Q: How does an antibody grip a patch of helices and loops where arginines and glutamates lie among serines and glycines, with little greasy surface to bury? The target is the RNase III domain of ribonuclease 3 from Nitrosomonas europaea.

Target sequence: YAVFLQKLGYTFKQPDLLREALTHRSLGFPNNERFEFLGDSVLNCAVSTLLFKRFPSLPEGDLTRLRANFVNQQALHRLASALGIGELILLGEGERKSGGHHRPSILANAVEAIIGAIYLESG

Starting antibody Fv: VH: QVQLVQSGAEVKKPGASVKVSCKASGYDFILDLMNWVRQAPGQGLEWMGEIYPYKGDTYYDEKFQGRVTMTRDTSISTAYMELSRLRSDDTAVYYCAREEDGPDGGMDYWGQGTTVTVSS VL: DIQMTQSPSFLSASVGDRVTITCRASQSISSYLAWYQQKPEKAPKRLIYKASNLDSGVPSRFSGSGSGTEFTLTISSLQPEDFATYYCQQDSKKPKTFGQGTKLEIK

Predicted structure:
């Protein structure tokens, strides 16, 4: 956890938020699906804001295509791998046996869920 | 276009083994699950197990544990299911079915099926 | 293991009828259920994923609903091509399990 928290650059006041954000649906309820829902919106908003400011001459269509490259599953999977999320994800036994801790969708969704948890705590 | 093409029908004697192949095209083979499902004549669908081609992780239904082996060759985008110590009640159509990685779940593309007949 | 029970096992109906098929799980599967259609000597085809989402190219007369332990597939106005066997399948926990099937026949 310590190496992960240092890489993330955010310290949770409520550690249970992080635990829930790392909990896959294969463990039942509560799990990270609602955090993912929120985090998707937060991530898109944040990336849109950065692109708007960085590229003032780009038309909306180009901004939309560029944003998709930063927030797509492949990009989030790369981020999850860099953060070591696969070692921290909480999976049901069957999901873990079938390689769930390597699965791009599971890892990408966990990134979004962590973003959602950060937003809930810090606004 | 996602396509799964399975190997041809097989006739086997009890005690033998069968290996069914499933060649995938139209998607990134290593990123999506491959399920194996069988259907005995006049019966329903029976899930056998799955393989995640990325590192070859597998999960088998308990009914087939010890008799089934699921493998893949990522260089030719092909999954394999081998069933050993065949019995007459293993007579069925065997399907491979892709499960796209993501929240949707379920098997969105299916192979055409491979009929395996086990008879003495 | 999660048992999936479909009802009815057989259904006889006429073109234009509204048909409902029920699938019940032995424990909660949240919304992780798919519906499949299978015609004789063909591979199954997914109709519905995650309980209520229509797959691409599936006619809008098909709909799915439910969560937890009880789910329904509804065909609002049967067409001749809808006579087939229908299966539900849970994807909540492994092993993945199918219902026993519902054969829909023409009256």
């Amino acid at each position: 956890y310590a190496v992960f928290l240092q890489k993330l650059g955010y310290t949770f006041k409520q550690p249970d938020l992080l635990r829930e954000a790392l909990t896959h649906r294969s463990l039942g309820f509560p799990n990270n699906e609602r955090f993912e829902f929120l985090g998707d919106s937060v991530l898109n908003c944040a990336v849109s804001t950065l692109l708007f400011k960085r590229f003032p001459s780009l038309p909306e269509g180009d901004l939309t295509r560029l944003r998709a490259n930063f927030v797509n599953q492949q990009a989030l999977h790369r981020l999850a791998s860099a953060l070591g999320i696969g070692e921290l994800i909480l999976l049901g036994e069957g999901e873990r046996k079938s390689g769930g801790h390597h699965r791009p969708s599971i890892l990408a969704n966990a990134v979004e869920a962590i973003i959602g948890a950060i937003y809930l705590e810090s606004g | 276009q996602v396509q799964l093409v399975q190997s041809g029908a097989e006739v086997k004697k009890p005690g033998a083994s069968v290996k069914v192949s499933c060649k995938a095209s139209g998607y990134d083979f290593i990123l999506d699950l491959m399920n194996w499902v069988r259907q005995a004549p006049g019966q329903g669908l029976e899930w056998m197990g799955e393989i995640y081609p990325y590192k070859g992780d597998t999960y088998y239904d308990e009914k087939f544990q010890g008799r089934v082996t699921m493998t893949r060759d990522t260089s030719i985008s092909t999954a394999y299911m081998e069933l050993s110590r065949l019995r007459s009640d293993d007579t069925a159509v065997y399907y491979c079915a892709r499960e796209e990685d993501g929240p949707d779940g379920g098997m969105d593309y299916w192979g055409q099926g491979t009929t395996v007949t086990v008879s003495s | 293991d999660i048992q999936m029970t479909q009802s009815p096992s057989f259904l006889s109906a006429s073109v234009g009828d509204r048909v409902t098929i029920t699938c019940r799980a032995s424990q909660s599967i949240s919304s992780y259920l798919a519906w499949y259609q299978q015609k004789p000597e063909k591979a199954p085809k997914r109709l519905i994923y995650k309980a209520s989402n229509l797959d691409s190219g599936v006619p809008s007369r098909f709909s799915g609903s439910g969560s937890g332990t009880e789910f329904t597939l509804t065909i609002s106005s049967l067409q001749p091509e809808d006579f087939a066997t229908y299966y539900c399948q849970q994807d909540s926990k492994k092993p993945k399990t199918f219902g026993q099937g519902t054969k829909l026949e023409i009256k």

A: Such a surface generally calls for well-placed charges and hydrogen bonds to replace the water it loses. All structures and binding effects here are computed, and none is measured. H: and L: mark the antibody's heavy and light chains, target residues have no prefix, and numbering is sequential along each chain. Each variant is made from and compared with the reference, the best design so far.

Q: What happens with H:L33F and H:Y52F?

A: The variant is inferior by the score. H:L33 in CDR-H1 and H:Y52 in CDR-H2 both rest against R103, and the tyrosine also covers G99 and H102. With one enlarged and the other stripped of its hydroxyl, no reliable binding pose emerges.

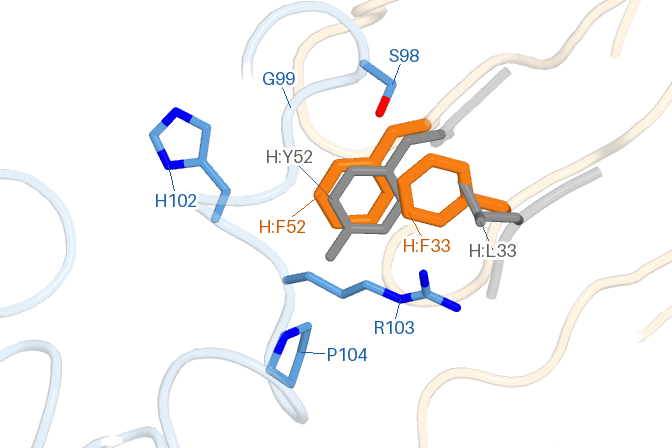
H:L33F and H:Y52F near G99, H102 and R103, with old side chains gray, new ones orange and target residues blue. Only one of the repeated predictions is pictured each time, with dashes for its possible hydrogen bonds; some don't hold up in repeat predictions, and the text doesn't count them.

Q: And L:K50N with L:K94Y?

A: By the score, this is inferior too. L:K50 in CDR-L2 only grazes E33, but L:K94 in CDR-L3 forms a salt bridge with E95 and a hydrogen bond to S98. Losing that charge pair may be the cost, though the new pose is uncertain.

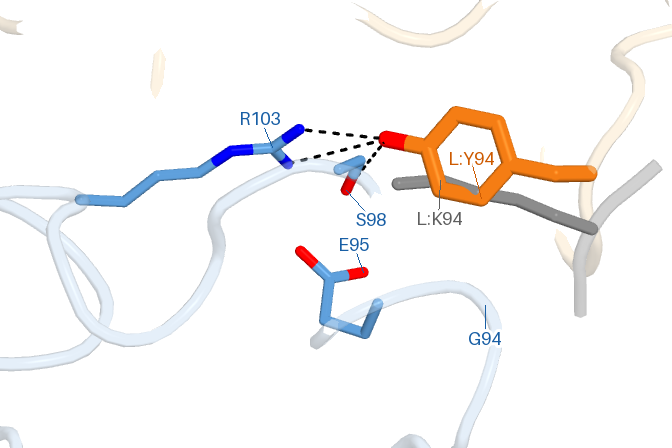
L:K94Y beside G94, E95, S98 and R103.

Q: How about H:Y59D with H:D101M?

A: That pair is inferior by the score. H:Y59 in CDR-H2 lies against G94 and K97, while H:D101 in CDR-H3 hydrogen-bonds to Q73 and S105. Aspartate lacks the ring's surface, methionine lacks the carboxylate's oxygens, and the antibody has no dependable placement.

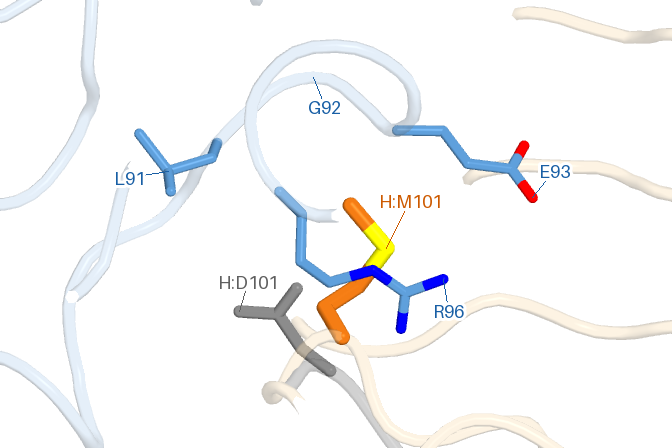
H:D101M with L91, G92, E93 and R96, the old binder overlaid on the new pose.

Q: What do H:K55D, H:D57H and L:S92E do together?

A: The result is inferior by the score. In CDR-H2, H:K55 touches H102 and H:D57 touches S98 and G99, while L:S92 in CDR-L3 skims R25 and S26. All three substitutions alter charge, but without a trustworthy pose none can be singled out.

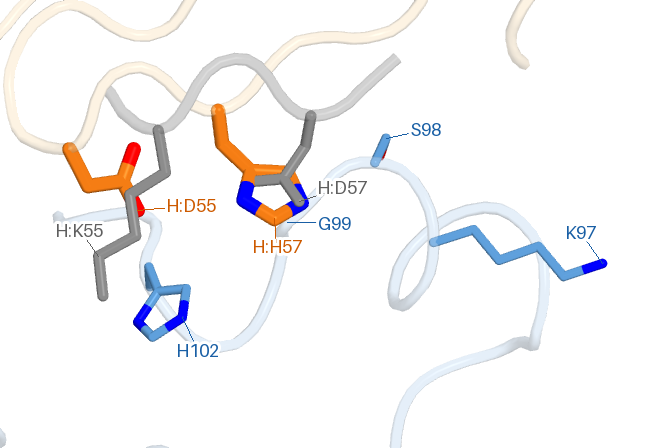
H:K55D and H:D57H near K97, S98, G99 and H102.

Q: What about H:Y52W, H:D57Q and L:S92K?

A: This combination is also inferior by the score, and its pose is unresolved. Larger side chains might crowd the loop around G99, or the lysine might repel R25.

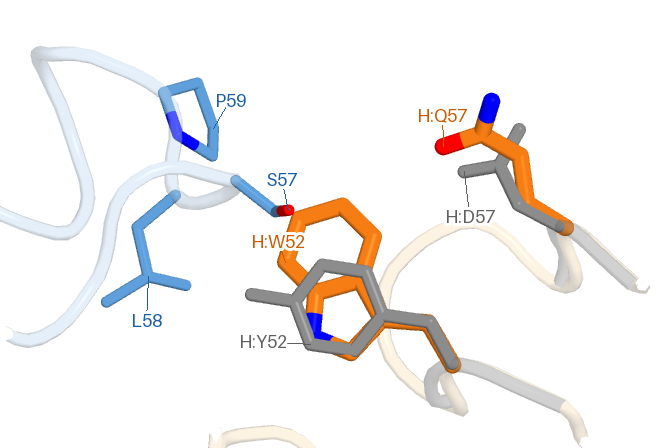
H:Y52W and H:D57Q with S57, L58 and P59, the old binder overlaid on the new pose.

Q: How does L:D91E fare alone?

A: It is inferior by the score. L:D91 in CDR-L3 holds R25 through a salt bridge and a hydrogen bond from its own backbone. Glutamate keeps the charge yet leaves the pose uncertain, suggesting that reach matters in this setting.

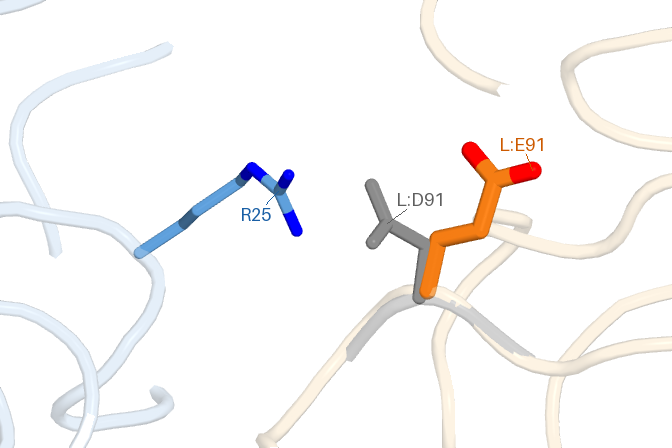
L:D91E beside R25.

Q: And H:D101Q?

A: By the score it is inferior, with no clear pose. Glutamine can make hydrogen bonds, but the shorter, charged aspartate may better suit Q73 and both the side chain and backbone of S105.

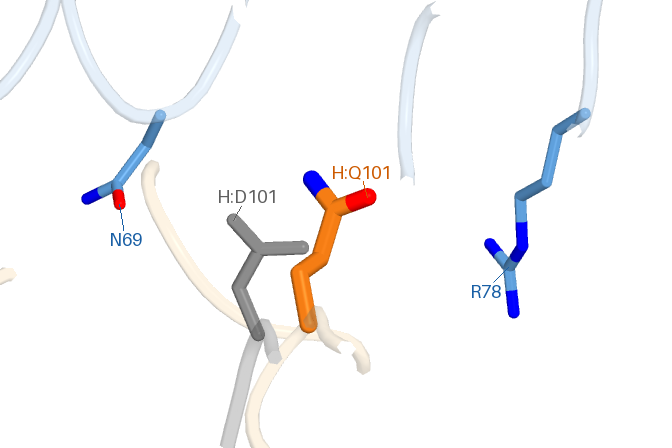
H:D101Q with N69 and R78, the old binder overlaid on the new pose.

Q: What comes of H:E50H with H:D57E?

A: The variant is about level by the score, so the starting design remains the reference. Histidine in CDR-H2 preserves the hydrogen bond from H:E50 to S98, and H:E57 still meets S98 and G99. H:Y52 gains a bond to the H102 backbone and H:D101 reaches P104, while H:Y59 leaves K97 and L:K94 loses its bond to S98. These shifts may cancel.

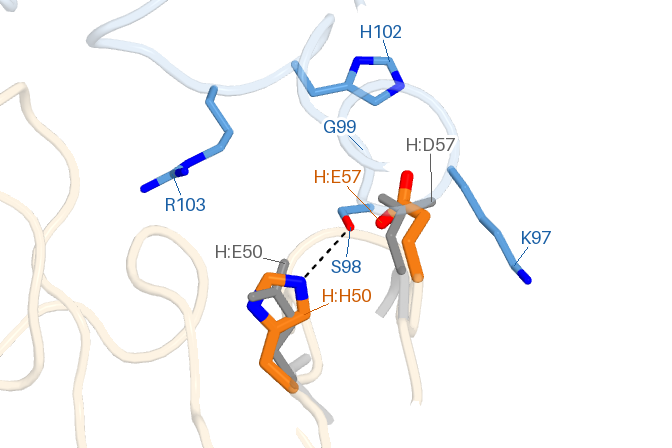
H:E50H and H:D57E near K97, S98, G99 and R103.

Q: What does H:G102S do?

A: It is superior by the score and becomes the reference. The glycine in CDR-H3 bonds to S105 through its backbone, whereas serine only brushes R103 and S105. The contacts do not explain the gain.

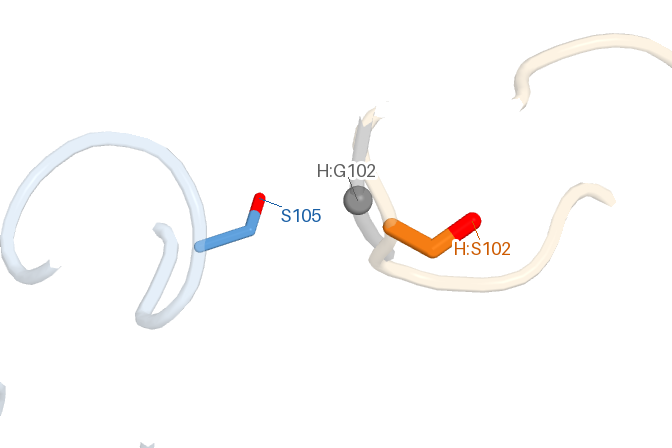
H:G102S beside S105.

Q: How do H:L33Y, L:D91E and L:S92D compare?

A: They roughly tie by the score and are not kept. H:Y33 retains R103 and adds a bond to the S98 backbone, and H:E99 gains a salt bridge with R103. L:E91 nearly lets go of R25, but L:D92 takes over the salt bridge, which may be why glutamate is tolerated here.

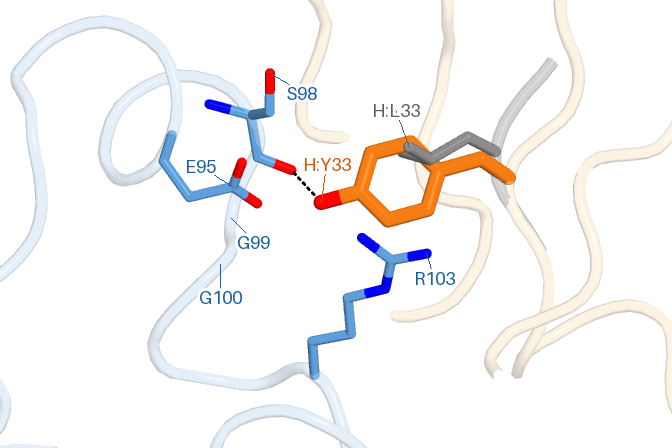
H:L33Y near E95, S98, G99 and R103.

Q: And H:P103D with L:S92Q?

A: This variant is far superior by the score and is the new reference. Proline in CDR-H3 hardly reaches N109, but H:D103 hydrogen-bonds to H24, nestles against H24 and I106, and holds R25 with a salt bridge and a bond from its own backbone. L:Q92 turns a faint contact with R25 into a hydrogen bond to that residue's backbone. Engaging R25 more fully from both chains plausibly helps, though the credit cannot be divided.

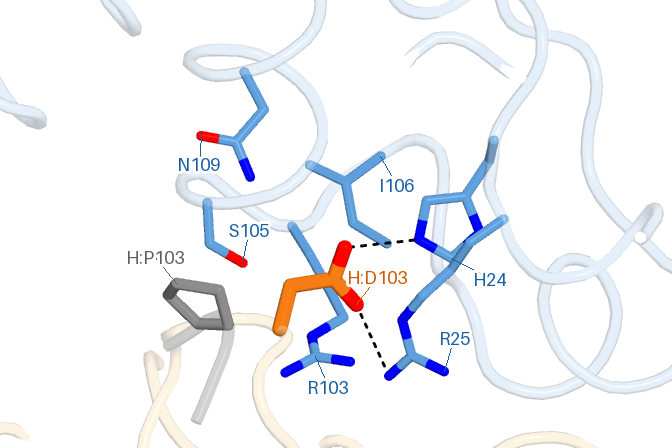
H:P103D among H24, R25, I106 and N109.

Q: What follows from H:D57W and H:D101L?

A: By the score, the pair is far inferior, and no convincing pose remains. In this reference H:D101 has a salt bridge with R103 besides its bonds to Q73 and S105, and a leucine side chain can supply none of these. Tryptophan may also be too bulky against S98 and G99.

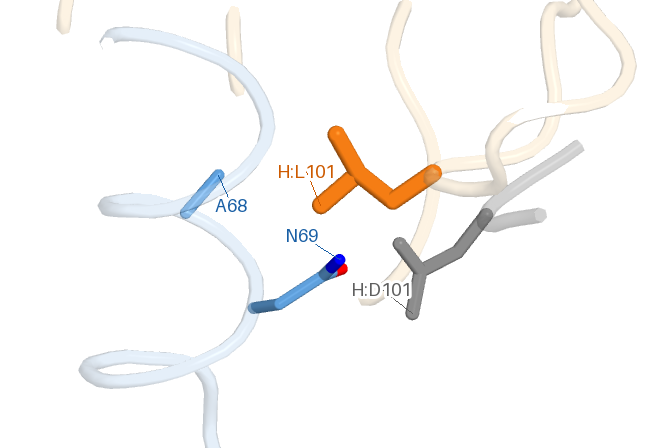
H:D101L with A68 and N69, the old binder overlaid on the new pose.

Q: What about H:L31Y, H:T58A and L:K94R?

A: The variant is superior by the score, and all three are carried forward. H:Y31 in CDR-H1 rests on P104, which leucine only grazed, and aromatic rings often pair well with proline. H:A58 in CDR-H2, like threonine, scarcely meets K97. L:R94 keeps the G94 contact and E95 salt bridge and now lies against E95, but loses the S98 bond. Like charges also sit close, L:R94 by R103 and H:D103 by E95. The added packing may outweigh these costs.

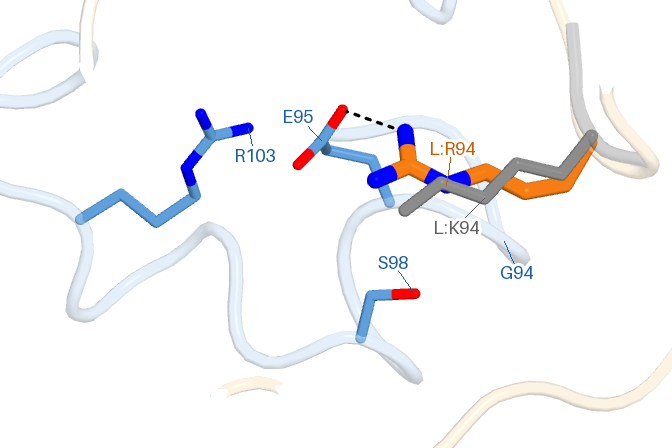
L:K94R beside G94, E95, S98 and R103.

Q: How does H:Y31F do?

A: It is about even by the score, so tyrosine stays. Phenylalanine also sits on P104, suggesting the hydroxyl matters little. Elsewhere, H:D103 loses contact with I106.

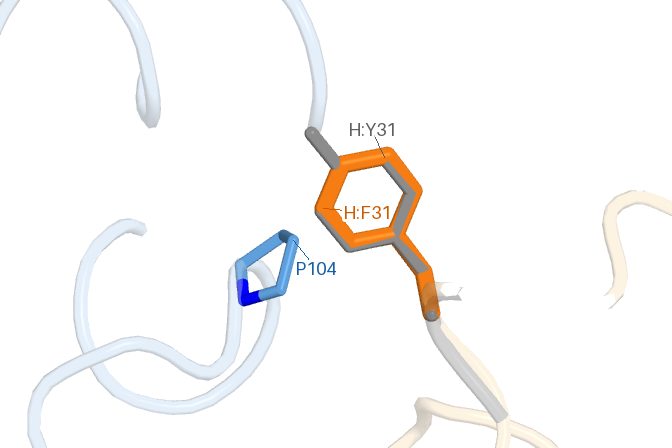
H:Y31F beside P104.

Q: And H:L33I, H:D104Q and L:Y32A?

A: That set is far inferior by the score, with no credible pose. L:Y32 in CDR-L1 lies against R25 and E33 and hydrogen-bonds to E33, which alanine's methyl cannot reproduce. That is a plausible cause, but reshaping H:L33 against R103 or neutralizing H:D104, in CDR-H3 at the edge of R25, could contribute.

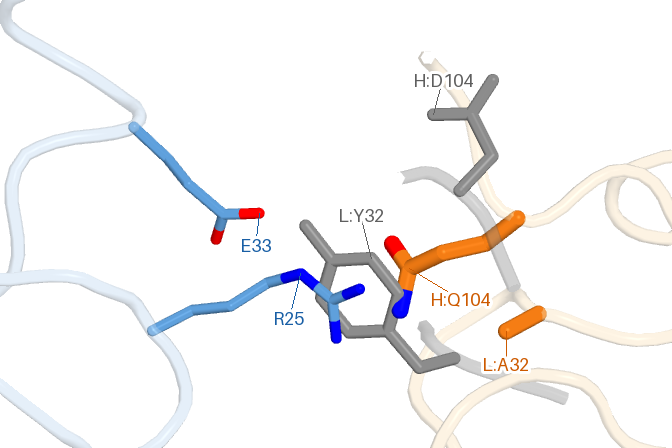
L:Y32A and H:D104Q near R25 and E33.

Q: What is the effect of H:D103Y?

A: It is inferior by the score. Aspartate's contacts with H24, R25 and I106 vanish, and tyrosine finds no stable partner. New bonds from the H:D101 backbone to S105 and from L:Q92 to R25 apparently fail to compensate, so a small acid seems to suit this position.

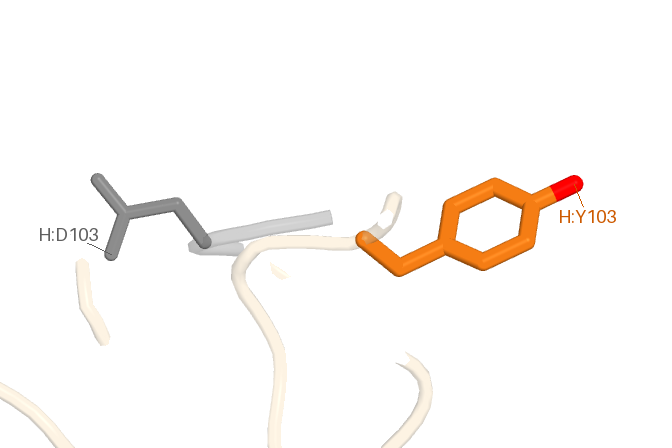
H:D103Y, the old binder overlaid on the new pose, with no target residue near enough to draw.

Q: Which design is best overall?

A: The one carrying H:L31Y, H:T58A, H:G102S, H:P103D, L:S92Q and L:K94R. It is far superior to the start by the score, and its interface is predicted with confidence.

Final sequence: VH: QVQLVQSGAEVKKPGASVKVSCKASGYDFIYDLMNWVRQAPGQGLEWMGEIYPYKGDAYYDEKFQGRVTMTRDTSISTAYMELSRLRSDDTAVYYCAREEDSDDGGMDYWGQGTTVTVSS VL: DIQMTQSPSFLSASVGDRVTITCRASQSISSYLAWYQQKPEKAPKRLIYKASNLDSGVPSRFSGSGSGTEFTLTISSLQPEDFATYYCQQDQKRPKTFGQGTKLEIK

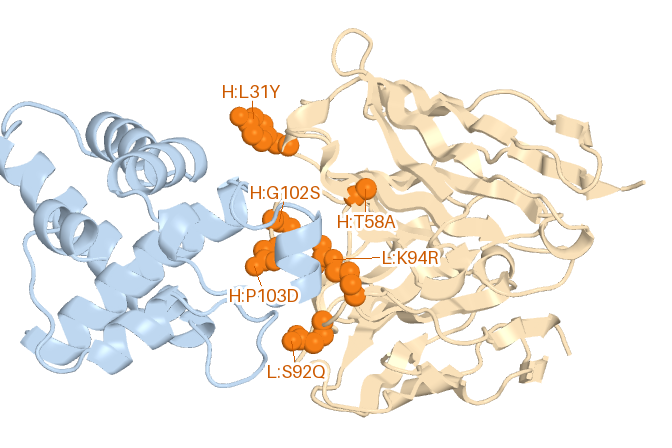
The final complex, target pale blue and binder pale orange, with side chains that differ from the start as orange spheres.

Q: What does this target want from a binder?

A: The predictions favor short acids at its arginines: H:D103 and L:D91 at R25, and H:D101 at R103, where it also bonds to Q73 and S105. They favor serine at H:102, for unclear reasons. The preferred design also has L:Q92 bonding to the R25 backbone, a positive side chain at L:94 facing E95, and aromatic rings at H:31 on P104, H:52 along G99 to R103, and L:32 against R25 and E33.

Single substitutions argue against lengthening L:D91 on its own, putting glutamine at H:101, or putting tyrosine at H:103. Combined substitutions warn, less firmly, against hydrophobic residues at H:101, removing the L:Y32 ring, and losing the charge at L:94.